Designing a minibinder against COQ9

The target is the mitochondrial ubiquinone biosynthesis protein COQ9 from Saccharomycetaceae.

Target sequence: MFRVCRRLYHPNTLEHAVGNRLRPLAYEQDSPQYKVLQRALEAHVPVLGFNERAIVRAAGDLGYGSAVLSALAAPNSPALLNVPSAVLELVKFHLVTKRVALADAAAQGNVSMEQLFLQRVEADRPLAGQLTQLLSILSLPGEFLVNTAMPELFRLSDDLIYYSGEKDHPDLAWYSKRAAVAMAYVSTNLFMARDRSPALEETLHFARRRLQQVDSLGTAYNNVEEFAWYQLLMAMNLVKSQLTRG

Starting binder: MRREEEREEELEARFERRERRLERRNRRIIDRFYDELQRDFDALMDAYDRPRRRRRRGGGGGSAALLAALFLRFISKFLFKYLIFSYRLWIAYL

The two are predicted to dock like this:
């Protein structure tokens, strides 16, 4: 009974089979929305931060009017507290496109999970000055955390394992390995927010150390039992309960 | 015209001061979560090594179940502290 239920809990296997890696985004790569958000992230967010000013500047750079901002405020990323919908969409765009870029890197050859992890960390380097804001937006309780930020974190963990060719485990260990990699990434992002070294050298050293620690825990998450799964489900249900309130 | 410009400049300055205060508060909250997480990682790694040191000295064997329990305890601590971290950020934005 329990093993059958576990197979029903491997949703990311289906995502890789479908093949549309940009699917969480509602717009295509050649759309005005994509171009404006990409321009905003590359040219304006490093200086202005994650705000509507950066998006408006990017739209102006490309010759688009204010209608693009209205299209980005569509219900795909509902507003959260004082964070506008368009800004949440910009954050979502960053998460999705930087995760998808790992697939392109993996297609070039055999890459280790460490190499892919470091590449993902380096993709955040232009935004290092805004990382406190980014981490705050990603961590606020609400619909965005539950429906975008957390799923994207687990998708990142799954992609890192999948494209590196690491062994997959069919049991509860499948979830534990992805959780461990996700925790390593969160720890690295928190360290990165306080890293002052040139080219984030200390962040890269920290990232390698965290992945080595996760690897040394391999025996623990290969032997996950029913109790372990129950504890994880209880914690996730608690998080969901708090977020549906606010 | 001049009065309206001065009022707009004052409002902009107040907004910028508010943003700087929020940034400092969020940085402190993030730093606290990082420090707590680092202590938990260090404690996990120390606890993980203790059964292996006992086995080397010929003590009773640690089990895969014990190591899995340590890892799951760490995950539970991480999730709980993440919720507190998320709540502190929520208060900061209010």
């Amino acid at each position: 009974m329990f093993r059958v239920c576990r197979r029903l809990y491997h949703p990311n296997t289906l995502e890789h089979a479908v093949g549309n890696r940009l699917r969480p985004l509602a717009y295509e790569q050649d759309s005005p929305q994509y171009k404006v958000l990409q321009r905003a992230l590359e040219a304006h967010v490093p200086v202005l931060g994650f705000n509507e000013r950066a998006i408006v500047r990017a739209a102006g750079d490309l010759g688009y009017g204010s209608a693009v901002l209205s299209a980005l405020a569509a219900p795909n990323s509902p507003a959260l507290l004082n964070v506008p919908s368009a800004v949440l969409e910009l954050v979502k765009f960053h998460l999705v496109t930087k995760r998808v870029a790992l697939a392109d890197a993996a297609a070039q050859g055999n890459v280790s999970m460490e190499q892919l992890f470091l590449q993902r960390v380096e993709a955040d380097r232009p935004l290092a000055g805004q990382l406190t804001q980014l981490l705050s937006i990603l961590s606020l309780p609400g619909e965005f955390l539950v429906n975008t930020a957390m799923p994207e974190l687990f998708r990142l963990s799954d992609d890192l394992i999948y494209y590196s060719g690491e062994k997959d485990h069919p049991d509860l260990a499948w979830y534990s390995k992805r959780a461990a990699v996700a925790m390593a990434y969160v720890s690295t992002n928190l360290f990165m927010a306080r890293d002052r070294s040139p080219a984030l050298e200390e962040t890269l050293h920290f990232a390698r150390r965290r992945l080595q620690q996760v690897d040394s825990l391999g025996t623990a998450y290969n032997n996950v039992e029913e109790f372990a799964w129950y504890q994880l489900l209880m914690a996730m249900n608690l998080v969901k309960s708090q977020l549906t309130r606010g | 015209m001049r009065r309206e410009e001065e009022r707009e400049e004052e409002l902009e300055a107040r907004f910028e001061r508010r943003e700087r205060r929020l940034e400092r508060r969020n940085r402190r909250i993030i730093d606290r979560f990082y420090d707590e997480l680092q202590r938990d990682f260090d404690a996990l790694m120390d606890a993980y090594d203790r059964p292996r040191r006992r086995r080397r000295r010929g003590g009773g064997g640690g089990s895969a179940a014990l190591l899995a329990a340590l890892f799951l305890r760490f995950i539970s601590k991480f999730l709980f502290k993440y919720l507190i971290f998320s709540y502190r950020l929520w208060i900061a934005y209010l």

Every structure and every effect on binding described here comes from computation, not from experiment.

What does Tyr48Phe/Leu67Ile/Leu79Met do to the starting binder? The prediction is essentially unchanged, so the starting design remains the current lead. Tyr48, on the binder's first helix, lies against the target's Ser216 and Leu217 and hydrogen bonds to the Ser216 backbone. Phenylalanine gives up that bond but keeps the packing and reaches target Ala220. On the second helix, Ile67 retains leucine's contact with Ala220 and adds Tyr221, while position 79 has no lasting contact either way. The hydrogen bond seems dispensable, although the added packing could mask its loss.

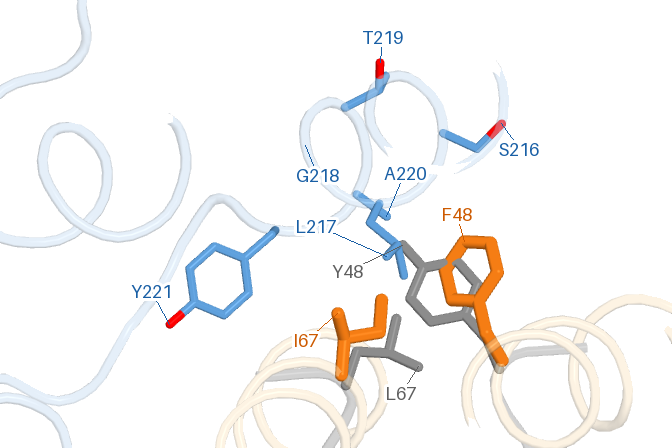
Tyr48Phe and Leu67Ile beside target Ser216, Leu217, Ala220 and Tyr221, with old side chains gray, new ones orange and target residues blue. These views use one predicted model apiece and draw its polar contacts as dashes; the text goes by what most predictions agree on, which may be fewer bonds.

How does Ser76Asn fare? It is computed to be strongly unfavorable. Ser76, on the second helix, only grazes target Gln231, yet the mutant cannot be placed reliably on the target. So faint a contact does not explain the result, though asparagine may be too large for the site or suit the helix poorly.

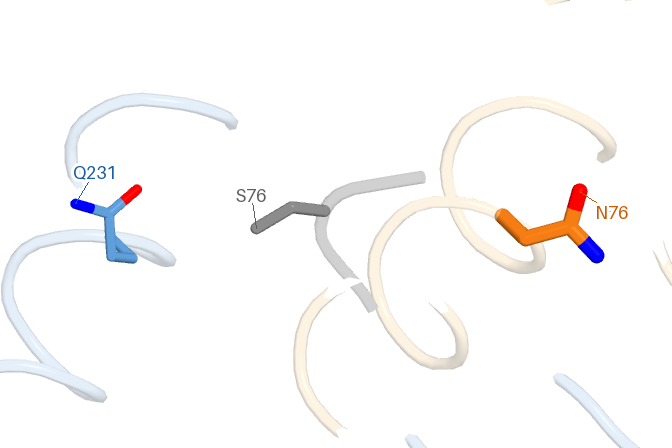
Ser76Asn near target Gln231, superimposed on the current lead's pose.

What happens with Phe78Asn? The mutant comes out behind in the prediction. Phe78, on the second helix, rests on the target's Met183 and Val186, whereas asparagine makes no consistent contact. Elsewhere, binder Leu37 leaves target Ser187, while binder Asp31 and Ala64 gain packing against target Arg194 and Val224, respectively. A short, polar amide is probably a poor substitute for a ring covering this hydrophobic patch.

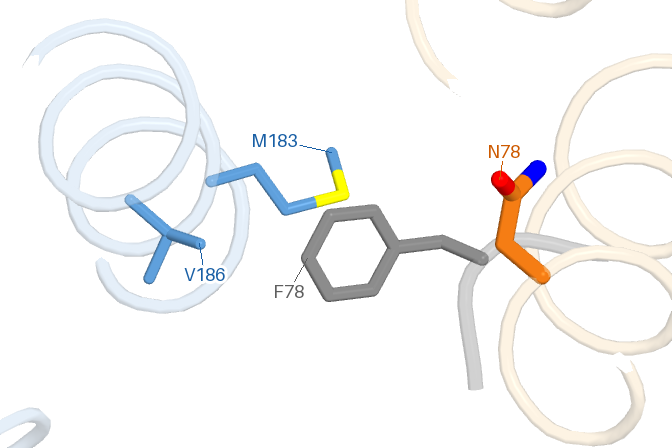
Phe78Asn with target Met183 and Val186.

What is the effect of Phe33Met/Tyr48Gln/Leu72Ala? The modelled interface deteriorates. Met33 still meets target Leu190, as the phenylalanine did. Gln48 keeps the hydrogen bond to the backbone of target Ser216 and adds another to that residue, but loses the ring's packing on Ser216 and Leu217. Ala72 hardly reaches target Ala228, where leucine made firm contact. Binder Asn26 gains some packing on target Ser136. Lost nonpolar surface may outweigh these gains, but no single mutation can be blamed.

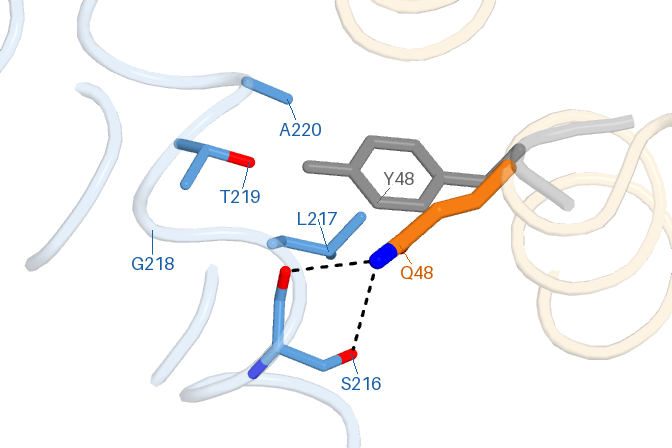
Tyr48Gln alongside target Ser216, Leu217 and Ala220.

Where does Ser76Thr/Leu79Gln/Tyr93Asp land? It falls far behind in the prediction, with no dependable binding arrangement. Of these second-helix residues, only Tyr93 has substantial target contacts, against Ser136 and Leu140. Aspartate would put a charge where a ring covered a leucine, which is one plausible cause. However, changing Ser76 alone has already brought a large predicted loss, so the threonine is also suspect.

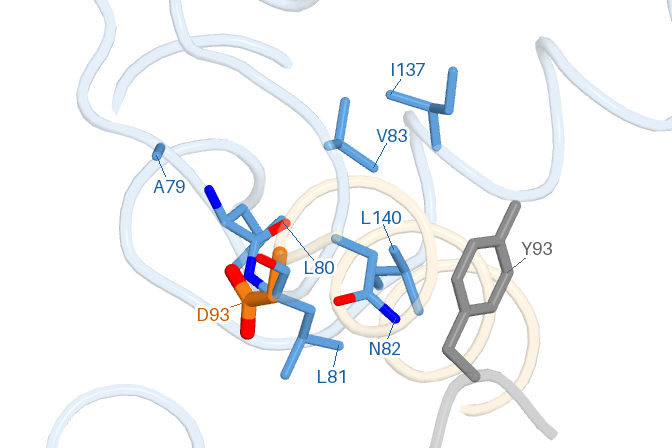
Tyr93Asp near target Asn82, Val83 and Leu140, overlaid on the current lead's pose.

What follows from Arg27Ser/Leu37Ile/Leu89Arg? The result is a large predicted loss, and the mutant's position on the target is uncertain. In the current lead, Arg27 hydrogen bonds to the backbone of target Ala193 while sitting near the like-charged Arg196. Binder Leu37 touches target Ser187, and binder Leu89 lies on target Ser136 and Ser139. Serine would ease the repulsion but probably lose the bond, isoleucine changes the branching, and arginine brings a long, charged chain into a packed site. Their effects cannot be separated.

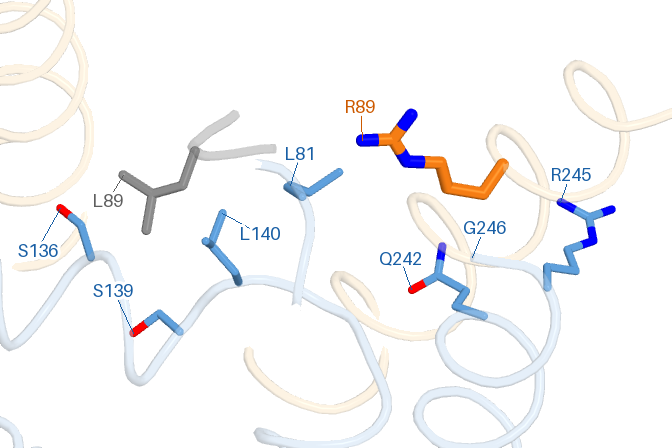
Leu89Arg near target Ser136, Ser139 and Leu140, shown in the current lead's pose.

How does the interface respond to Ile30Trp? It deteriorates sharply in the model. Ile30, on the first helix, nestles against target Thr132 and Leu135, and with tryptophan no credible complex emerges. Both side chains are hydrophobic, so the likely problem is that the indole ring is too bulky.

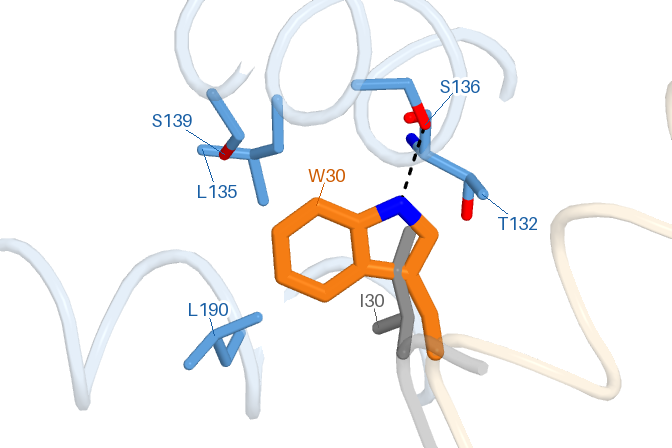
Ile30Trp with target Thr132, Leu135 and Ser136.

What about Tyr34Leu? This mutation is computed to be highly unfavorable, leaving the binding mode unresolved. Tyr34, on the first helix, sits among the target's Leu190, Phe191, Arg194 and Phe206. Its flat ring suits both the aromatic neighbors and the long arginine side chain. Leucine is shorter and probably cannot fill the same space.

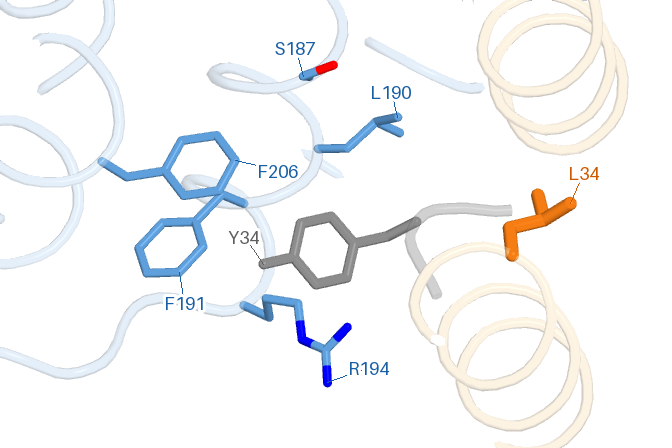
Tyr34Leu among target Leu190, Phe191, Arg194 and Phe206, superimposed on the current lead's pose.

What does Phe33Val do? It brings a steep predicted loss, and the binder no longer docks convincingly. Phe33 leans on target Leu190 from the first helix. Valine may be too short to reach it, whereas the longer methionine of an earlier mutant kept the contact. Valine's branching near the backbone also tends to disfavor helices.

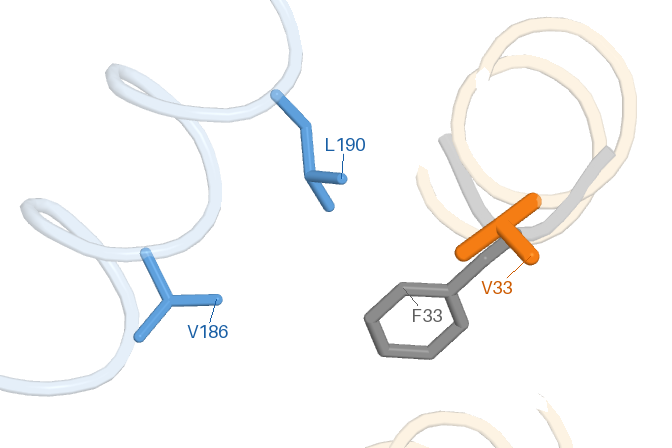
Phe33Val beside target Val186 and Leu190.

How does Phe78Leu/Tyr82Ser/Leu89Gln compare with the current lead? It comes out well behind in the prediction, without a trustworthy pose. These mutations run along the second helix, where Phe78 covers target Met183 and Val186, Tyr82 hydrogen bonds to target Ser139, and Leu89 contacts target Ser136 and Ser139. Removing both rings and making position 89 polar plausibly strips too much from this face, though each mutation's share is unknown.

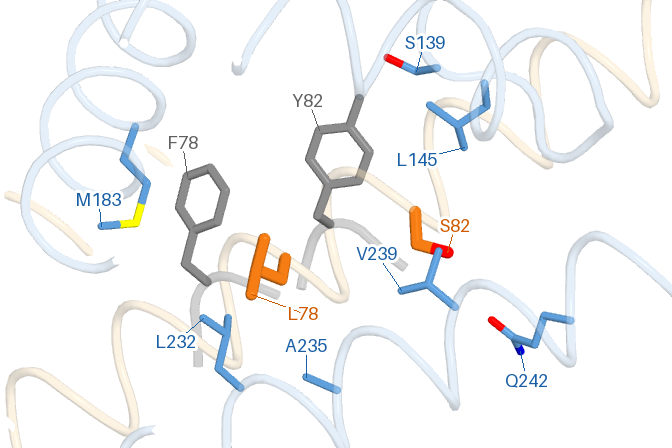
Tyr82Ser and Phe78Leu near target Ser139, Leu145 and Met183, overlaid on the current lead's pose.

What comes of Met45Tyr/Leu79Tyr/Ser86Ile? The modelled interface deteriorates badly, and no reliable placement is found. Binder Met45 lies along target Gln213 and Leu217, Leu79 has no steady partner on the target, and Ser86 hydrogen bonds to the backbone of target Ser139. Isoleucine has no hydroxyl for such a bond, and all the replacements are larger, so crowding or lost bonding could be responsible.

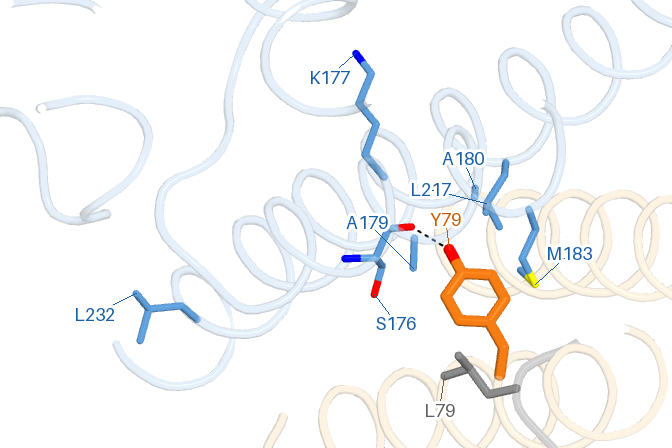
Leu79Tyr with target Ala180, Met183 and Leu232.

What is the outcome of Phe85Gln? The predicted loss is large, and the complex becomes ill-defined. Phe85, on the second helix, contacts only target Ser139. A polar partner might seem to invite glutamine, but the ring may offer a broad packing surface or brace the binder's own helices in a way glutamine cannot.

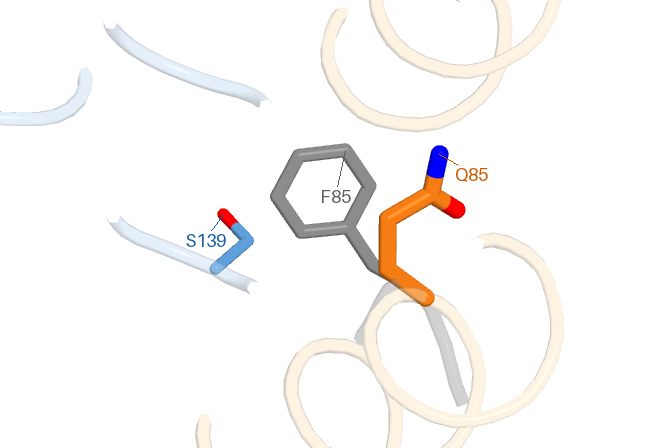
Phe85Gln next to target Ser139.

How does Phe33Leu/Ala68Met/Ser86Trp perform? It is computed to be very unfavorable, with no convincing fit to the target. Leucine shortens the side chain that meets target Leu190. Methionine enlarges an alanine that just brushes target Ala220 and Asn223, and tryptophan replaces the small serine bonded to the Ser139 backbone. Both bulky replacements of Ser86 accompany large predicted losses, which suggests limited room, although neither is tested alone.

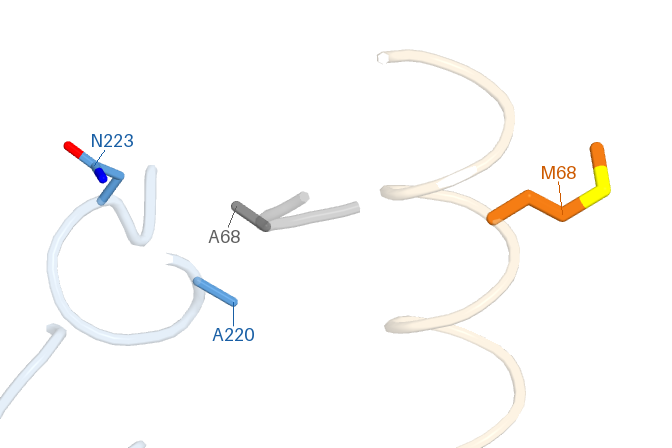
Ala68Met near target Ala220 and Asn223, shown in the current lead's pose.

What does Leu67Met change? The modelled interface improves, and this mutant becomes the current lead. Leucine and methionine both rest on target Ala220 from the second helix, so no new partner explains the gain. The flexible, unbranched methionine may settle more closely onto the alanine. The branched isoleucine gave no predicted gain earlier, albeit alongside other mutations.

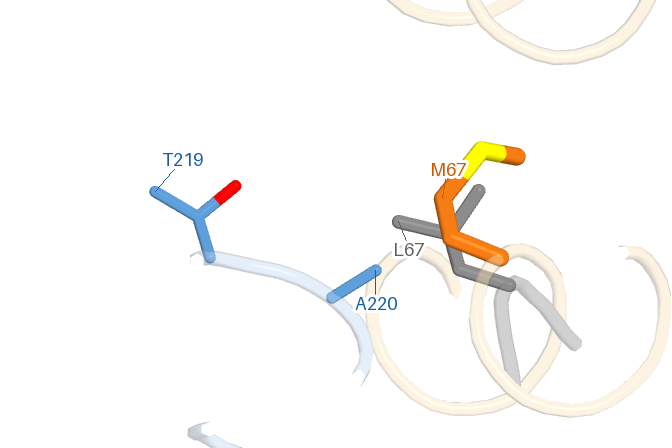
Leu67Met with target Thr219 and Ala220.

What happens when Phe41Asn/Pro51Ala/Leu94Gln is added to Leu67Met? The mutant comes out ahead in the prediction and becomes the current lead. Phe41, on the first helix, lay against target Arg210, Gln213 and Val214, and asparagine trades that packing for a hydrogen bond to Gln213. Position 51 has no stable target contact before or after, though alanine generally suits a helix better than proline. Gln94, at the binder's tip, skims target Leu81, where leucine had no steady contact, and binder Leu37 loses its contact with target Ser187. An amide may suit this largely polar spot, but the gain belongs to the mutations together.

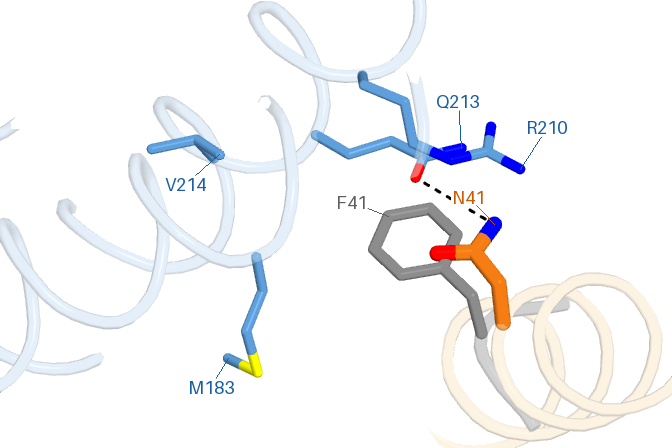
Phe41Asn with target Arg210, Gln213 and Val214.

The best design overall carries Phe41Asn/Pro51Ala/Leu67Met/Leu94Gln. It is far ahead of the start in the prediction, and its interface is modelled with confidence.

Final binder: MRREEEREEELEARFERRERRLERRNRRIIDRFYDELQRDNDALMDAYDRARRRRRRGGGGGSAALMAALFLRFISKFLFKYLIFSYRLWIAYQ

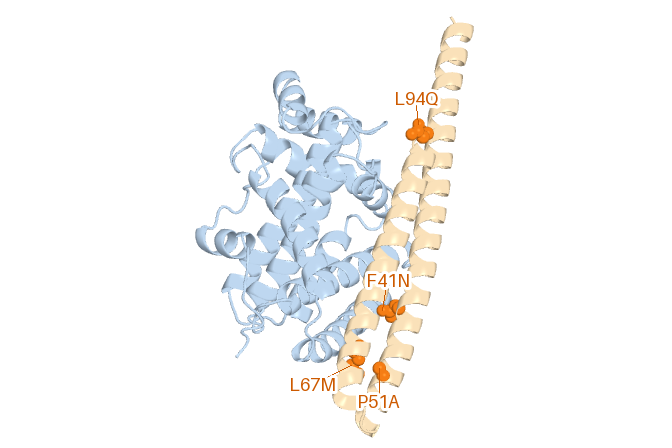
The final complex, with the target pale blue, the binder pale orange and the side chains that differ from the start as orange spheres.

What does this target want from a binder? The predictions favor large nonpolar side chains from both helices. Single mutations make the clearest case: Tyr34 among target Leu190, Phe191, Arg194 and Phe206, Phe33 on Leu190, Phe78 on Met183 and Val186, and Phe85 on Ser139. They also favor a compact isoleucine at binder position 30 and a methionine at 67, against target Ala220. Combined mutants suggest, less firmly, keeping rings at 48, 82 and 93, leucines at 72 and 89, and a small serine at 86.

Polar groups appear to fit where they have partners, as with binder Asn41 at target Gln213. Binder Asp31 and Asp35, which form salt bridges with target Arg194, and Phe71, which packs among target Ala180, Met183, Leu217 and Tyr221, also contribute to the modelled interface but are never varied. The predictions argue against shrinking the rings at 33 and 34, putting amides at 78 or 85, adding bulk at 30, and replacing Ser76, even though it hardly meets the target.